The target is a thioredoxin family protein from Parabasalia, possibly one domain of a longer chain. The site combines a histidine, a tryptophan and neighbouring prolines with an acidic patch and a hydrophobic stretch.

Target sequence: MEHPVNLSLFNGTFDELSNVVGGANGLVVTVFGAHWCPPCKRYAEALPSIAIEYPKVTFLQINADESVELVQHYGIFSIPHTKFLKAGQGNQIQELAAITGFDLSQIKTKIQQYGN

The starting binder is a nanobody: QVQLVESGGGLVQAGGSLRLSCAASRSISSLLYVGWYRQAPGKQRELVADIFSDGTTNYADSVKGRFTIARDNAKNTAYLQMNSLKPEDTAVYYCNAPPSEGYRVPLWGQGTQVTVSS

A model of the two together, with the target as the first chain:
């Protein structure tokens, strides 16, 4: 299955994330997960279809075991963890919402609320 | 919360062997997963080997055939046997052992240094 253009793995720093969000033309959804986590695997399996359904939204998958700086920066406690982000003033990141766990209905509701 | 202590690192000549241990604060038979990661200076942390509760194991390509992960429930410890060590294996090694309840991000320990001299 071909990978959607608006879905990618992100393995950078917080500053690099700020640049991605600042350059985006709308909502950025970050998904923290790990390969040993069953609900994270179900989320990862669903995410390509979600990205196709919402092509104006940017989706970033983040490996919580390898992106140690980002996990520490956000104080992420459990996975999967979803953040809904937009550019703020001065290349700042504005966090609009966050969801802990894989709840497809709630995730799509937040995308519809904050996306285009 | 599972507390983890890594040990068994040290200085060894290329071609040598070391066995790393990951001791858990709770029974490892109740853990979903044990994974060994390593981080060399200036590089990102990377998965080396892991073992799931059902016995499934995975290895990074760079260590296949040289490293073996195992669980010893009686000793409440997971092991990484490292044979045929190369200078490229030099790194701090860390373990991650999330419990079967909840899916918590790792509480990384201090790790154990492995240094392989030529």

Numbering runs sequentially along each chain, without an antibody scheme. All structures and binding outcomes here are computed predictions, not measurements.

What happens when the binder's CDR3 takes P to L at position 98 and V to I at position 105? The variant scores far below the start and has no reliable pose. P98 lay against target W36, and V105 against target V71, I76 and F77. Both replacements are hydrophobic, so shape may matter, but neither can be blamed alone.

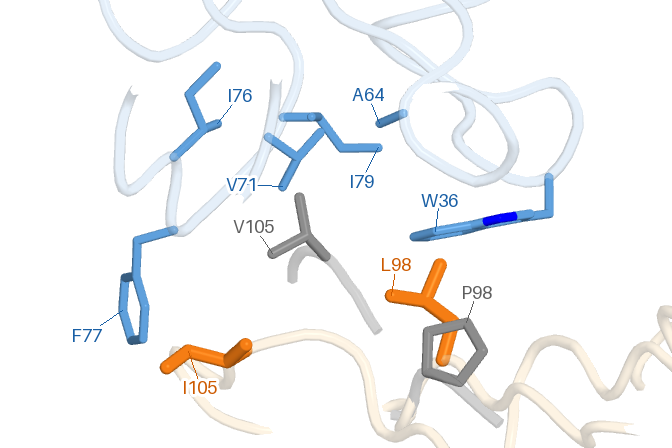
P to L at 98 and V to I at 105, overlaid on the earlier pose near target W36, V71, I76 and F77, with old side chains gray, new ones orange and target residues blue. Each close-up shows one of several predicted models, with close polar atoms joined by dashes; the discussion ignores those that don't recur across predictions.

How does S to M at position 100 of CDR3 fare? It is predicted to be very harmful. The serine had no stable contact and the variant cannot be placed confidently, so contacts offer no explanation.

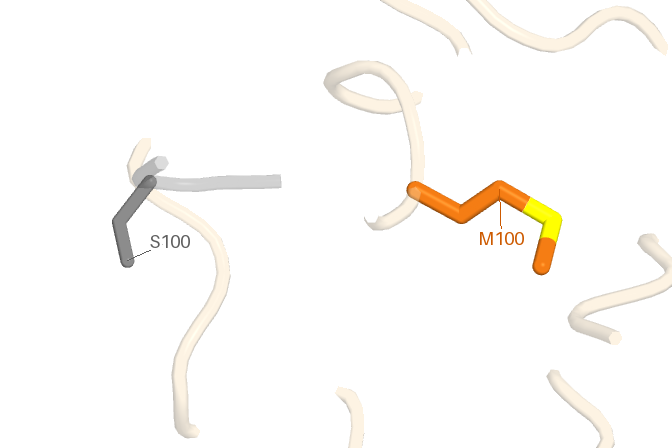
S to M at 100, overlaid on the earlier pose, with no target residue close enough to draw.

What about Y to I at position 103, also in CDR3? This mutation is predicted to impair binding severely, leaving the pose uncertain. The tyrosine touched target W36, C37, P38, P39 and I79, and its backbone hydrogen-bonded with that of I79. A short, branched side chain probably cannot replace the broad ring.

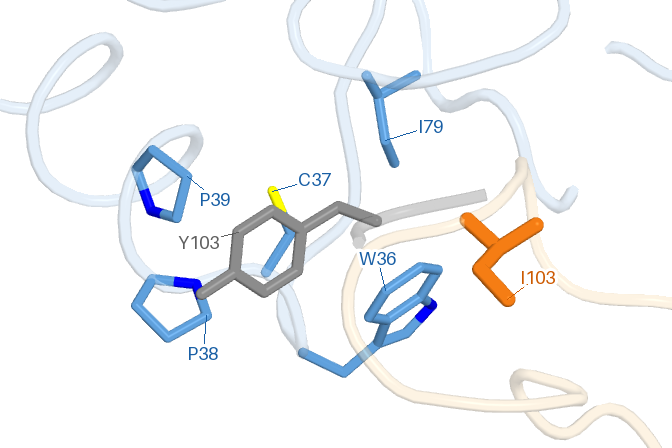
Y to I at 103, overlaid on the earlier pose beside target W36, P38, P39 and I79.

How does CDR3 respond to P to A at position 106? The variant comes out ahead in the prediction and becomes the best design so far. Both residues only graze target D65, so the gain may come from freeing the backbone of proline's ring.

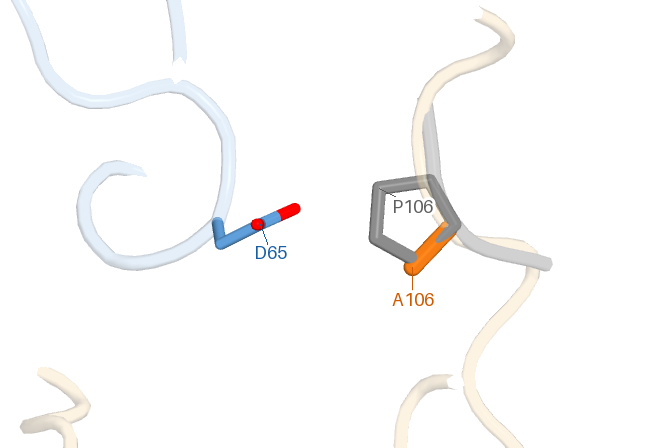
P to A at 106, near target D65.

What follows from Y to A at position 103 with A to S at position 106? The pair scores below the best design so far and is dropped. A103 keeps the backbone bond to target I79 but loses all the ring's packing, and binder V105 loses target V71. S106 gains a hydrogen bond to target D65, apparently too little to compensate.

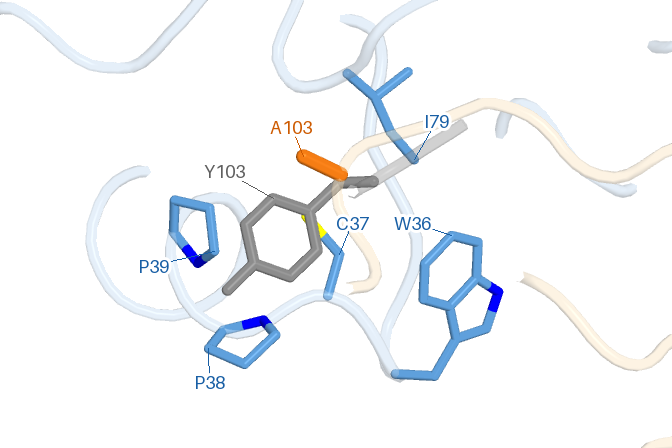
Y to A at 103, beside target W36, P38, P39 and I79.

What does L to Y at position 32 of CDR1 do? It is predicted to be harmless but brings no gain, so leucine stays. Either side chain rests on target W36, and the ring seems to add little.

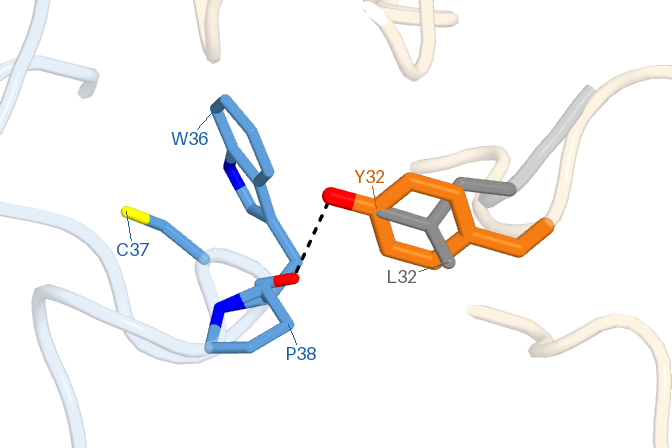
L to Y at 32, beside target W36, C37 and P38.

How about F to K at position 52, in CDR2, with P to M at position 98? This variant is expected to be a much weaker binder, with no dependable pose. Both original rings leaned on target W36. Flexible chains, one of them charged, may cradle it poorly, though their effects cannot be separated.

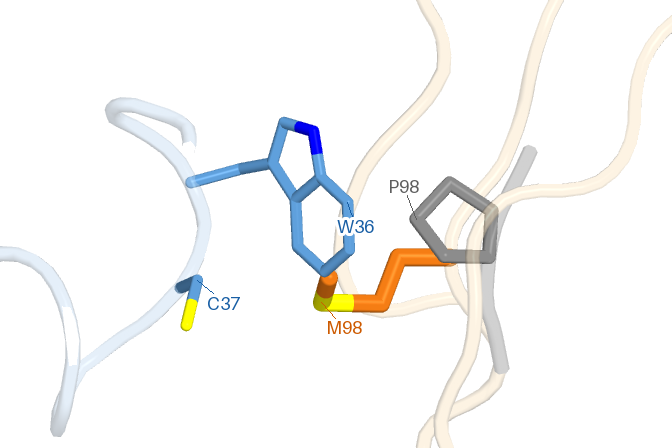
P to M at 98, overlaid on the earlier pose near target W36 and C37.

What comes of Y to K at position 33 of CDR1? It falls far behind in the prediction, and the pose becomes uncertain. The tyrosine lay against target H35 and W36, which probably suit a flat aromatic partner better than a slender, charged one.

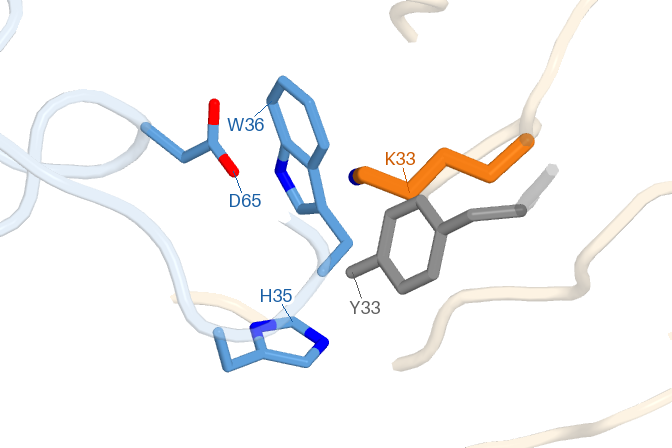
Y to K at 33, near target H35, W36 and D65.

What if L to M at position 32 accompanies P to L at position 98? The variant scores far below the best design so far and lacks a credible pose. Both original residues touched target W36. Since position 32 tolerated tyrosine, suspicion falls on losing the proline, without proof.

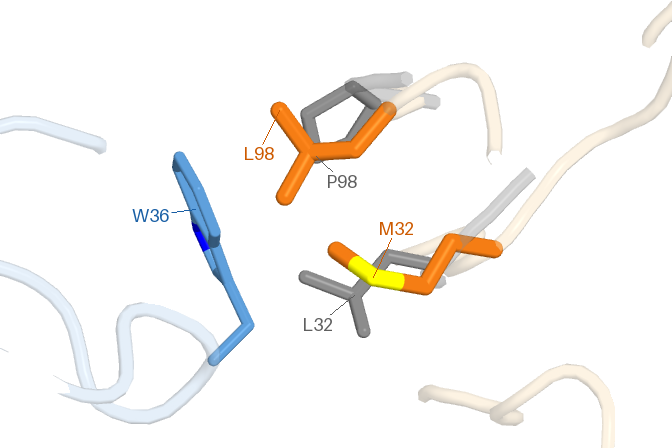
L to M at 32 and P to L at 98, overlaid on the earlier pose beside target W36.

How does CDR1 take L to I at position 32 with V to M at position 34? Together they are predicted to improve binding, and both are kept. Yet I32 gives up steady contact with target W36, position 34 has no lasting contact before or after, and binder Q44 loses a hydrogen bond to the backbone of target N11. The contacts do not explain this gain.

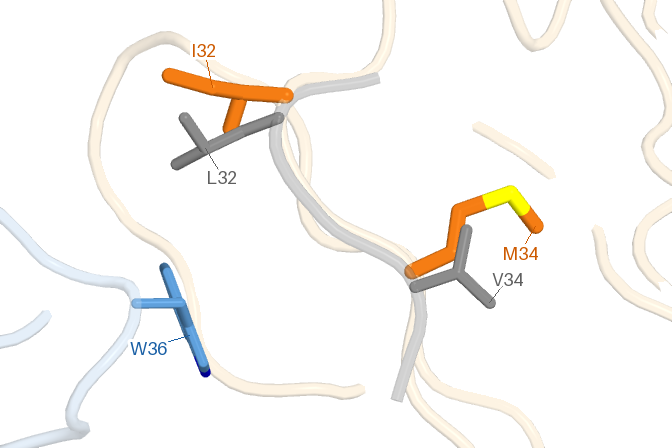
L to I at 32 and V to M at 34, near target W36.

What about P to E at position 99 with S to M at position 100? The pair is predicted to be helpful and joins the best design so far. Position 99 still makes no stable contact, but M100 now lies against target W36. The same methionine fared badly in the starting design, so its value seems to depend on E99 or the mutations kept since.

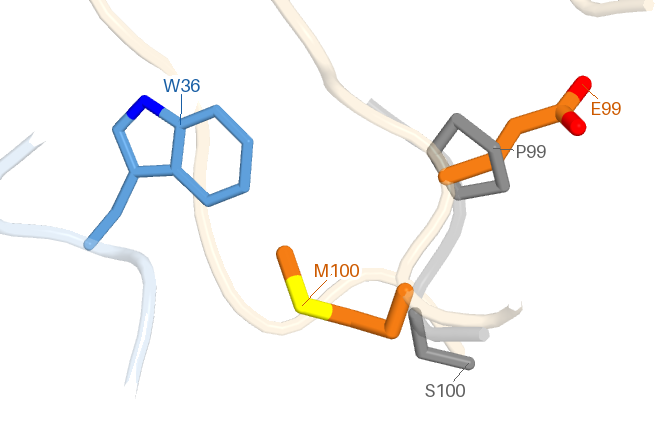
P to E at 99 and S to M at 100, beside target W36.

What results from D to G at position 50, in CDR2, with P to N at position 98? The prediction puts this variant far behind, without a trustworthy pose. D50 hydrogen-bonded to target H35, which a glycine cannot do through a side chain, and P98 supported target W36. Either loss could be responsible.

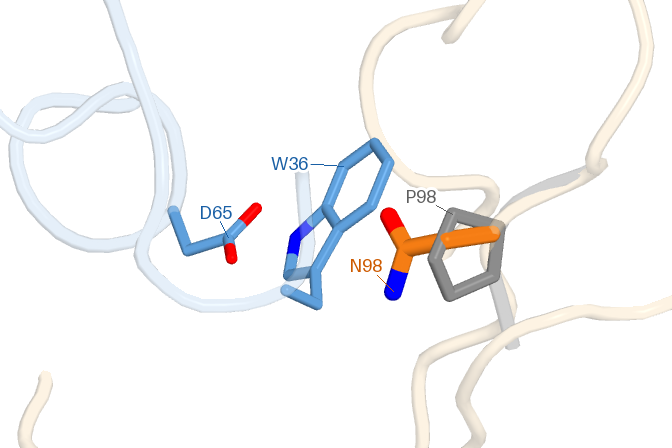
P to N at 98, near target W36 and D65.

How does Y to R at position 103 compare? It is predicted to be very harmful, and no convincing pose emerges. Arginine is large, but its charged tip probably suits the nonpolar surface of target W36, P38, P39 and I79 less than tyrosine's ring does.

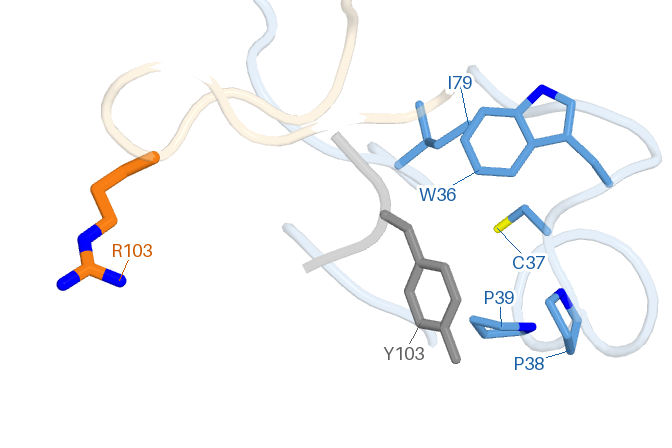
Y to R at 103, overlaid on the earlier pose beside target W36, P38, P39 and I79.

What of F to V at position 52 with N to E at position 96, in CDR3? A much weaker binder is expected, and its placement is uncertain. F52 covered target H35 and W36, while N96 hydrogen-bonded to target D65. Valine offers less surface and glutamate may repel D65, so both could contribute.

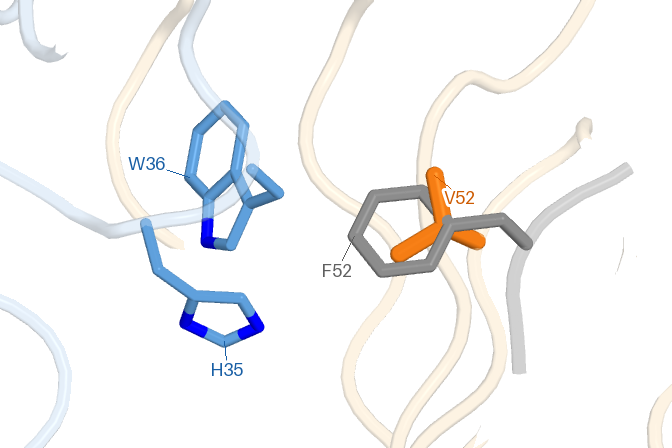
F to V at 52, beside target H35 and W36.

What does V to F at position 105 do? It scores far below the best design so far. The ring keeps valine's packing and backbone bond with target F77 and reaches target W36, A64 and I79, but loses V71 and I76. Binder W108 also leaves target D65. The rigid ring may fit this hollow awkwardly.

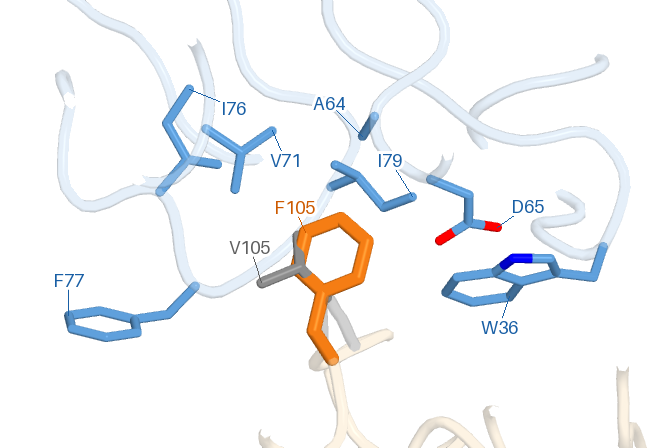
V to F at 105, among target W36, A64, V71, I76, F77 and I79.

And V to L at position 105? This mutation is predicted to improve binding and is kept. Leucine adds target W36, A64 and I79 while retaining V71, I76, F77 and the backbone bond, although binder F52 loses target H35. It appears to fill the hollow more completely than valine.

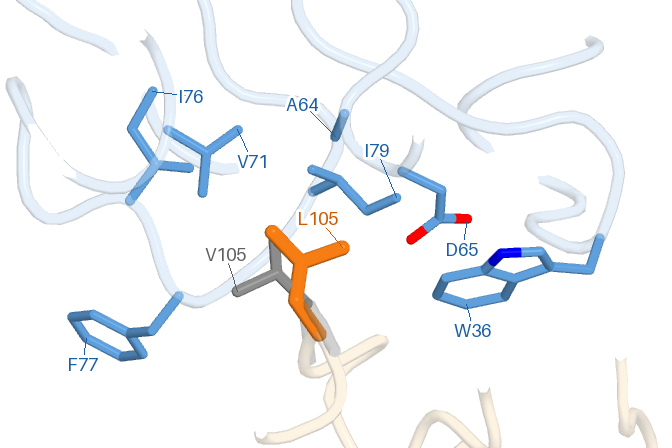
V to L at 105, among target W36, A64, V71, I76, F77 and I79.

That variant is the best overall, scoring far above the start with a confidently predicted interface. It carries I32, M34, E99, M100, L105 and A106.

Final sequence: QVQLVESGGGLVQAGGSLRLSCAASRSISSLIYMGWYRQAPGKQRELVADIFSDGTTNYADSVKGRFTIARDNAKNTAYLQMNSLKPEDTAVYYCNAPEMEGYRLALWGQGTQVTVSS

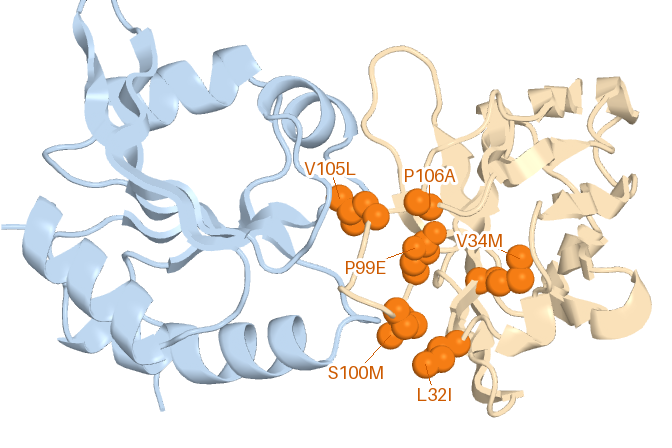
The final complex, with the target pale blue, the binder pale orange and side chains that differ from the start as orange spheres.

For this target, the predictions favor surrounding W36 with rings and nonpolar side chains: binder Y33, F52, P98, Y103 and, in this setting, M100. Position 103 does best with tyrosine, which spans target P38, P39 and I79. Position 105 prefers leucine to valine or phenylalanine, and both positions pair their backbones with the target's, at I79 and F77 respectively. Binder D50 and N96 supply hydrogen bonds to target H35 and D65, while framework Y37, R45 and W108 cover the patch from target D65 to V68.

The predictions argue against lysine at 33, isoleucine or arginine at 103 and phenylalanine at 105. Replacing D50, F52, N96 or P98 also looks risky, though each was changed only alongside another mutation. Positions with little direct contact, such as 106, can still offer predicted gains.